# Editing a minibinder against a terminase small subunit

Our target is the terminase small subunit from Nitrobacteraceae, possibly just one domain of it: MTLSRTTTSTNPPDAAQAARRQLLKDNNINPRTGLATDYLNHFNEAIMLLEMIPDMPECTEDFLSWRPLTYRQHFEASNLKAKELAIQAYEQADLALKTEFDRVIGSMRDILVAVSEGMRRTKQDATRIKLATEAIGWIQPLLAMAGALIHGVPDGTDIDSIMEA

Our starting binder has 70 residues: RKKIEEIIFEIEKRFKELIKELGKDGNPGDRKEIRRMALEFIKMISFRRFRDRIREIRERRKRRRKERKR

Backbone model:
Amino acid sequence: MTLSRTTTSTNPPDAAQAARRQLLKDNNINPRTGLATDYLNHFNEAIMLLEMIPDMPECTEDFLSWRPLTYRQHFEASNLKAKELAIQAYEQADLALKTEFDRVIGSMRDILVAVSEGMRRTKQDATRIKLATEAIGWIQPLLAMAGALIHGVPDGTDIDSIMEA
Amino acid sequence: RKKIEEIIFEIEKRFKELIKELGKDGNPGDRKEIRRMALEFIKMISFRRFRDRIREIRERRKRRRKERKR
């Protein structure tokens, strides 16, 4: 095809890319990575529940009700009007990026499941408080790492500053 | 990758400290359950690392076979 730069109409791929990037951006999906920070709110819920336990150990029951969801399951269960778009963008995301993102998510999932089982099997509130405090410290850096992957700024970056943006 | 492994190493270290702390608090039942939890976590991490390594070796074999093809 010998399409020159003679027209103001853009090549279909350029216009389609721009339209897709704007659609993702308008729906809080990172247009470069195809990943949405809304999924991280699922794990923030677990952290918030854990944070309540030291002052209110009876909140252990609320944490035990939290269950890990996959990216797809999270959006399928949501009331977000762009949930299908979020799922499609995730499925089309770069394989290397998605593999690394899923590895971080899997580590958070494994930790939270293990902590939940530990709290079910332990007897004392003091034990559960210590476990909750440790779990928060374990999950927060992984959550920040997942956030960095969503924004496309991997490793070596100040993770706290990324989460603020 | 490297950063995840550092975090996992810190988790193993914290489990050991937690087991020691629970020994001071005098609840042997909870200490036993935390020790079991730590062993299961370490086992799961080791198994995941093994699967990832096997996947890397298989991908290397595929690349080398393509490179030797004329």

The site lies mostly on two helical stretches of the target, R103 to R121 and T127 to M145, and on the loop between them. It mixes charged side chains with nonpolar ones. Every structure and every change in binding you will meet here is computed, and none is measured.

Each variant is made from the best design so far, the incumbent, and judged against it. We begin with a binder, largely two helices, that has no reliable pose on the target.

## E33A+R48S

I'd call E33A+R48S neutral for predicted binding. Both replacements trade a long, charged side chain in the binder's second helix for a small one. Neither design is placed with confidence, so we have no contacts to interpret, and we keep the starting sequence.

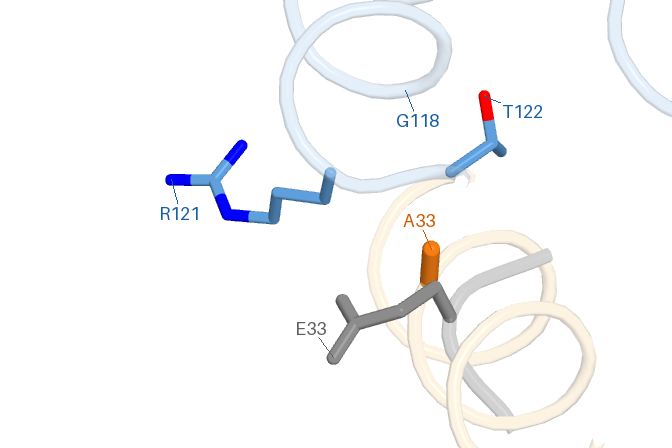
E33A near target G118, R121 and T122, with the old side chain gray, the new one orange and target residues blue. Each close-up shows one of several predicted models, with close polar atoms joined by dashes; some don't hold up in repeat predictions, and the text doesn't count them.

## I11E

I11E is classified as reducing predicted affinity. It puts a carboxylate in place of a branched hydrocarbon in the first helix. Burying a charge is usually costly, but without a dependable pose, that is only a possible explanation.

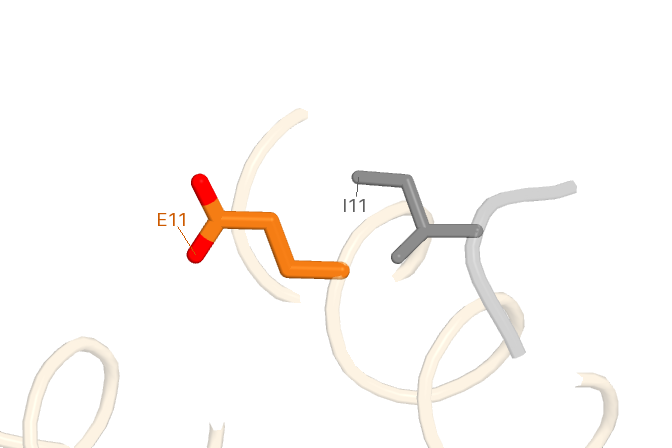
I11E, with the old binder laid onto the new pose and no target residue close enough to draw.

## E33S+M37L

Following E33S+M37L, the binder is expected to bind more weakly. In the second helix, serine removes a charge and leucine replaces a flexible nonpolar chain with a branched one. The pose remains uncertain, and we cannot divide the blame.

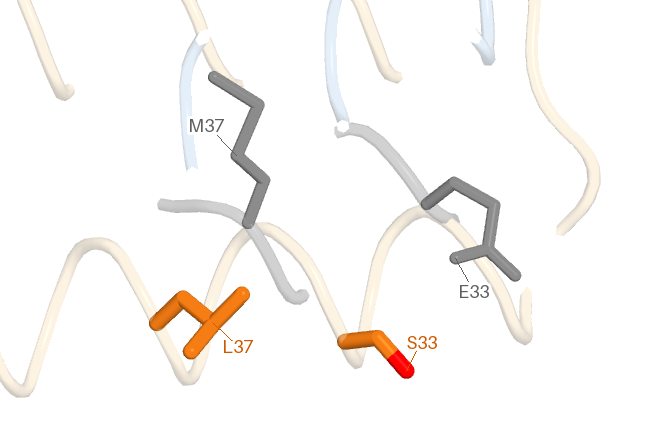
E33S and M37L, with the old binder laid onto the new pose and no target residue within drawing range.

## M37E

Our calculations indicate that M37E disfavors complex formation. Here the methionine changes alone, to an acid. The position may prefer a nonpolar side chain, though the leucine variant suggests that this need not be enough. There is still no trustworthy pose to consult.

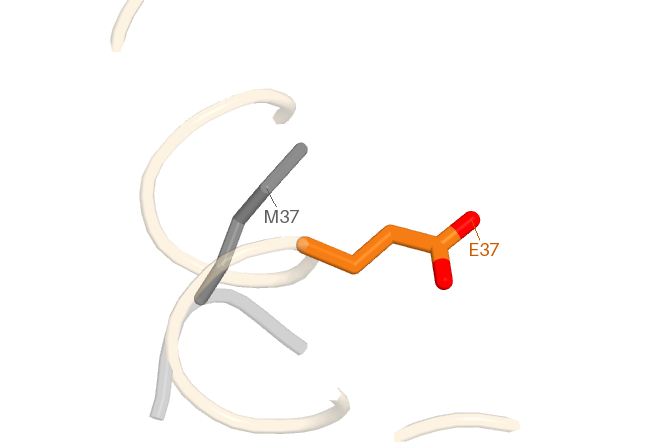
M37E, with the old binder laid onto the new pose and no target residue near enough to show.

## L18E

I'd count L18E as a loser for predicted binding. Again a nonpolar residue becomes glutamate, this time in the first helix. It might disturb the binder's own packing or a surface meant for contact, and the unsettled pose cannot tell us which.

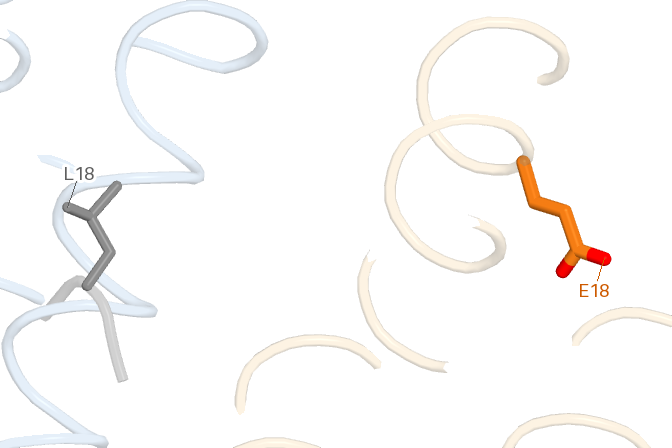
L18E, with the old binder laid onto the new pose and no target residue in range.

## L18Y+D30A

L18Y+D30A falls in the affinity-reducing class, by prediction. The first helix gains a bulky aromatic ring, and the second loses an aspartate near its start. With no credible placement before or after, either could be responsible.

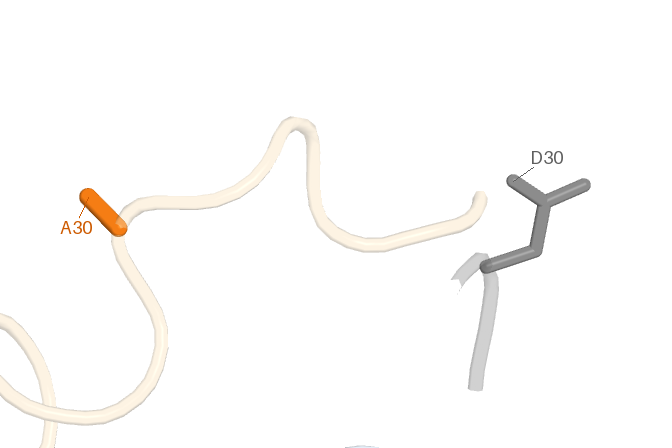
D30A, with the old binder laid onto the new pose and no target residue close enough to appear.

## D30P

With D30P, the binder is predicted to hold the target more weakly. Proline is often tolerated at the start of a helix, but like alanine it lacks aspartate's hydrogen-bonding side chain. That loss may matter, although no reliable contacts are available to show it. The starting sequence is still our incumbent.

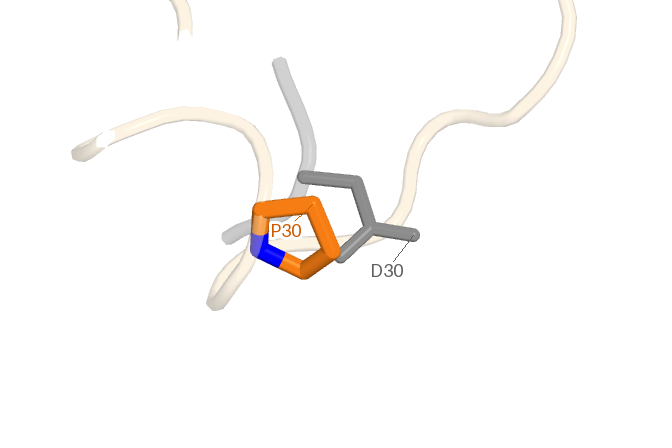
D30P, with the old binder laid onto the new pose and no target residue nearby to draw.

## I4V+E5L+F15L

Our calculations indicate that I4V+E5L+F15L strongly favors complex formation. For the first time we have a confident pose. All three replacements sit in the binder's first helix: V4 rests against target L142, L15 meets target W138, and L5 makes no lasting contact with the target.

Perhaps the smaller side chains at 4 and 15 fit this nonpolar surface better, or perhaps leucine at 5 steadies the helix. They arrive together, so none gets individual credit. We carry all three forward as the new incumbent.

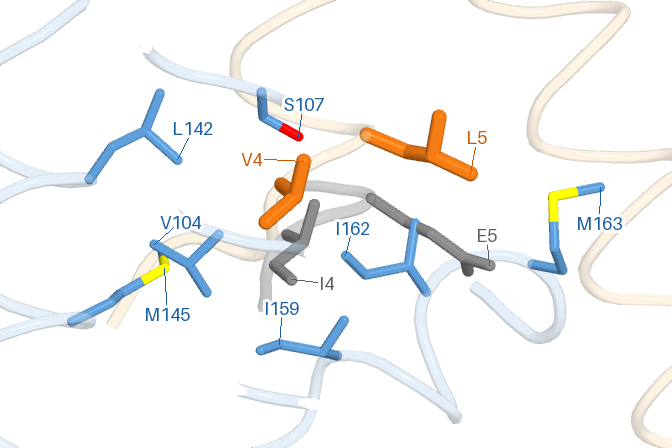
I4V and E5L, shown with target residues including V104, S107, L142 and M145.

## D30T+D52A+E56S

I'd call D30T+D52A+E56S a heavy loser for predicted binding. The confident pose disappears. In the incumbent, binder D30 nestles against target T122, K123, Q124 and T127, hydrogen bonding to T127 and to the backbone of K123 and Q124. Binder D52 and E56 have no persistent partners on the target.

A carboxylate is well suited to accepting hydrogen bonds from a loop's backbone, and the shorter, neutral threonine is an imperfect substitute. I suspect D30T, but this variant also removes two other acids from a very basic helix.

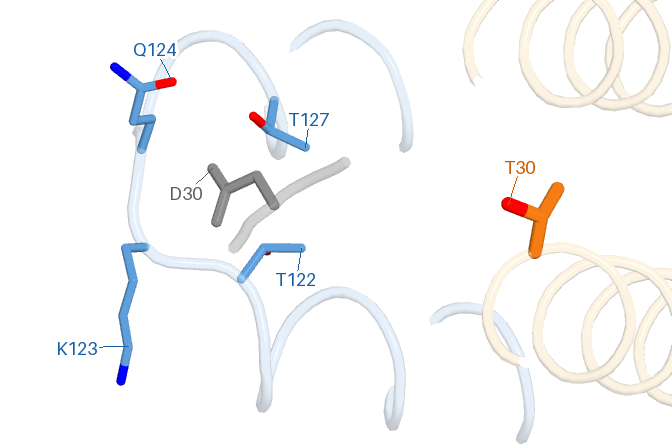
D30T beside target T122, K123, Q124 and T127, with the variant laid onto the earlier design's pose.

## I8T+R14Q

I8T+R14Q is classified as sharply reducing predicted affinity. Once more the pose becomes unreliable. Binder R14 lies against target W138 and E134 in the incumbent, forming a salt bridge with the glutamate, which neutral glutamine cannot do. I8, in the same helix, has no steady contact with the target. The salt bridge is a tempting explanation, but both positions have changed.

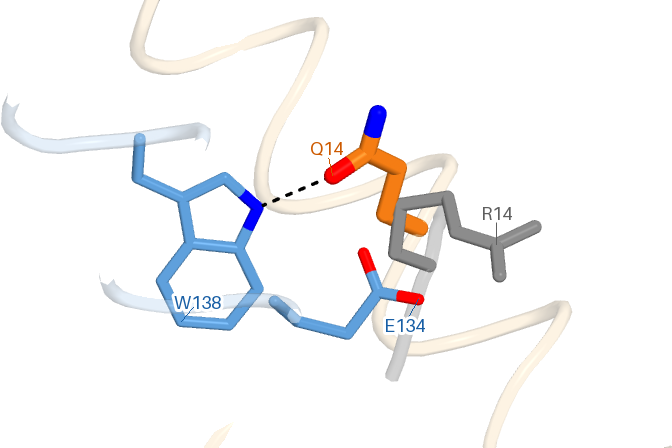
R14Q with target E134 and W138.

## I8T

Following I8T alone, modelled binding is weaker. Neither isoleucine nor threonine maintains contact with the target here. Elsewhere, binder R51 is no longer close to target R103, which should relieve repulsion, so the contacts don't explain the result. Isoleucine may support the binder's own fold. The steeper drop in the preceding variant suggests that R14Q adds a cost, at least alongside I8T.

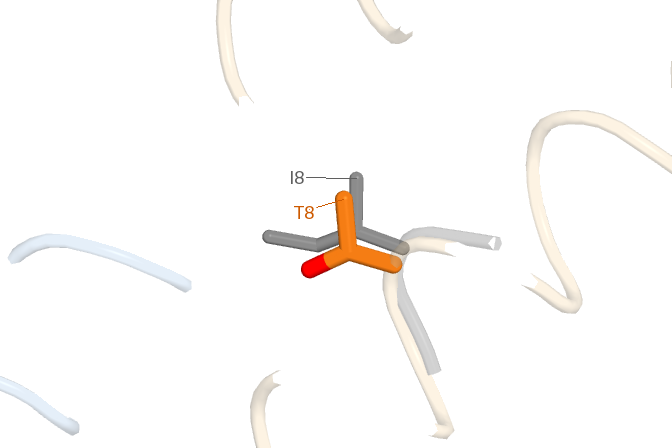
I8T, with no target residue close enough to be drawn.

## V4I+D30P+R49N

Our calculations indicate that V4I+D30P+R49N strongly disfavors complex formation. The binder can no longer be placed with confidence. V4I enlarges the side chain that meets target L142, while D30P removes the carboxylate that holds the target's loop. R49, in the second helix, has no stable target contact to lose. Every variant that replaces D30 has fared worse, which points toward the proline without settling the matter.

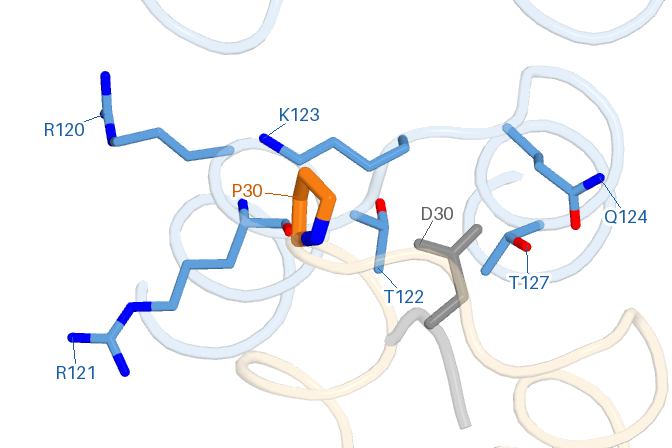
D30P near target R120 through Q124 and T127, with the variant laid onto the earlier design's pose.

## R49N

I'd call R49N on its own a winner for predicted binding. Where arginine had no regular partner, asparagine touches target R103 and hydrogen bonds to S107. A short, neutral amide plausibly suits a spot next to a positive charge.

The surrounding interface shifts too. Binder I34 gains contact with target T122, F41 with D110, and M37 moves from G118 to A114. Binder R48 loses its hydrogen bond to S107, and R51 is no longer near R103. This is our new incumbent, and it suggests that the previous variant's trouble lies with V4I, D30P or both.

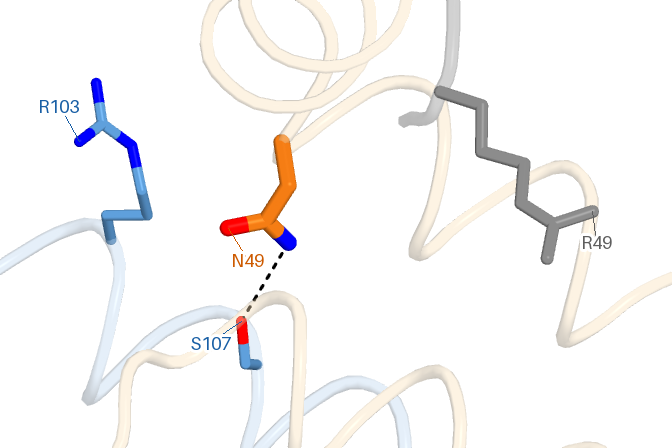
R49N with target R103 and S107, the old binder laid onto the new pose.

## R1F

R1F is classed as lowering predicted affinity. At the binder's tip, arginine only grazes target D155 and T157, whereas phenylalanine leans on R103. Binder K3 also gains contact with target M145, E21 forms a salt bridge with K130, and N27 makes a backbone hydrogen bond with Q124.

However, binder D25 loses its salt bridge to K130, and I34 and M37 come away from T122 and A114. Those losses may outweigh the gains, so extra contacts are no guarantee. We keep R1.

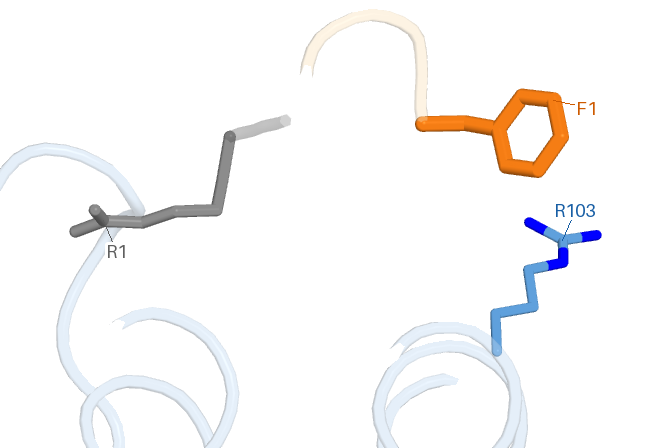
R1F with target R103, the old binder laid onto the new pose.

## M44K+D52F

Following M44K+D52F, the binder is expected to bind more strongly. Both positions are in the second helix. M44 lies against target D110, and lysine keeps that contact while adding a salt bridge: a similarly long chain now ends in a complementary charge. Meanwhile D52 gives up the salt bridge it makes with target R103 in the incumbent, and F52 finds no steady partner.

Elsewhere, binder E21 pairs with target K130 and I45 meets I111. Lysine offers the more obvious explanation, but neither replacement is tested alone. Both go into the incumbent.

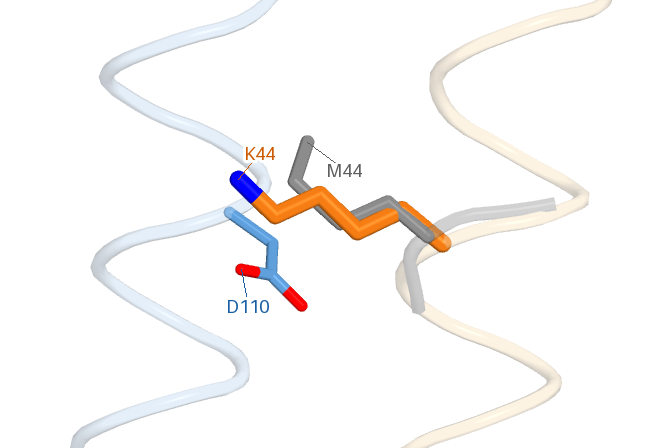
M44K with target D110.

## I8T+E33A

Our calculations indicate that I8T+E33A strongly disfavors complex formation. Position 8 again stays off the target. Binder E33 touches target R121, and alanine keeps that contact and adds T122, but removes a negative charge beside the arginine. Binder R36 now contacts R121, and M37 reaches V115 and G118.

In the first helix, V4 and I7 lose target L142 and M145, respectively, and D25 loses its salt bridge with K130. That helix may be less well seated. I8T is already unfavorable alone, and E33A is never isolated, so its share is uncertain. The incumbent stands.

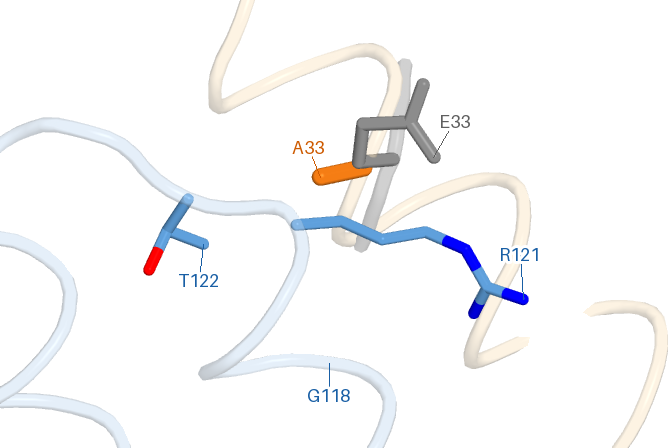
E33A with target G118, R121 and T122.

## The resulting design

The best design carries I4V+E5L+F15L+M44K+R49N+D52F, with a confident interface and predicted binding far better than at the start.

Here is its sequence: RKKVLEIIFEIEKRLKELIKELGKDGNPGDRKEIRRMALEFIKKISFRNFRFRIREIRERRKRRRKERKR

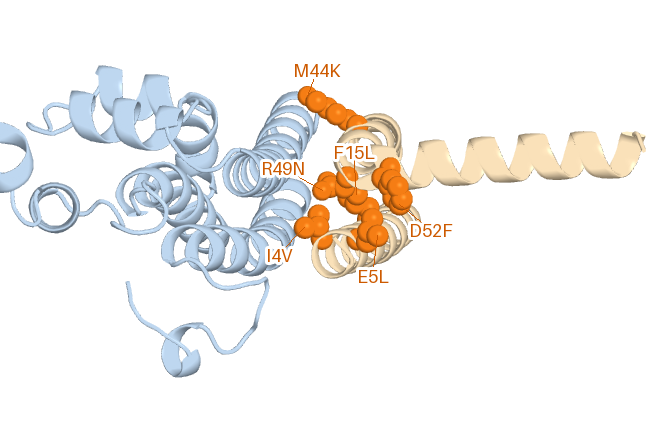
The whole final complex, with the target pale blue, the binder pale orange and side chains that differ from the start as orange spheres.

## What this target wants

The predictions favor a nonpolar face on the binder's first helix. V4 and I7 cover target L142 and M145, I11 and L15 meet W138, and L18 reaches L131. Charges line the edge, with binder R14 pairing with target E134, and E21 and D25 with K130.

On the second helix, they favor aspartate at 30 to hydrogen bond with the target's loop and T127. Nonpolar I34, M37, F41 and I45 follow, covering target L131, A114 and I111. Long, positive side chains at 44 and 48 complement target D110, and a neutral amide at 49 hydrogen bonds to R103 and S107. Many of these preferences are read from the final model rather than from isolated replacements.

The predictions argue against glutamate at 11, 18 or 37, against replacing D30, and against phenylalanine at 1. They also favor keeping isoleucine at 8, even though it makes no steady contact with the target.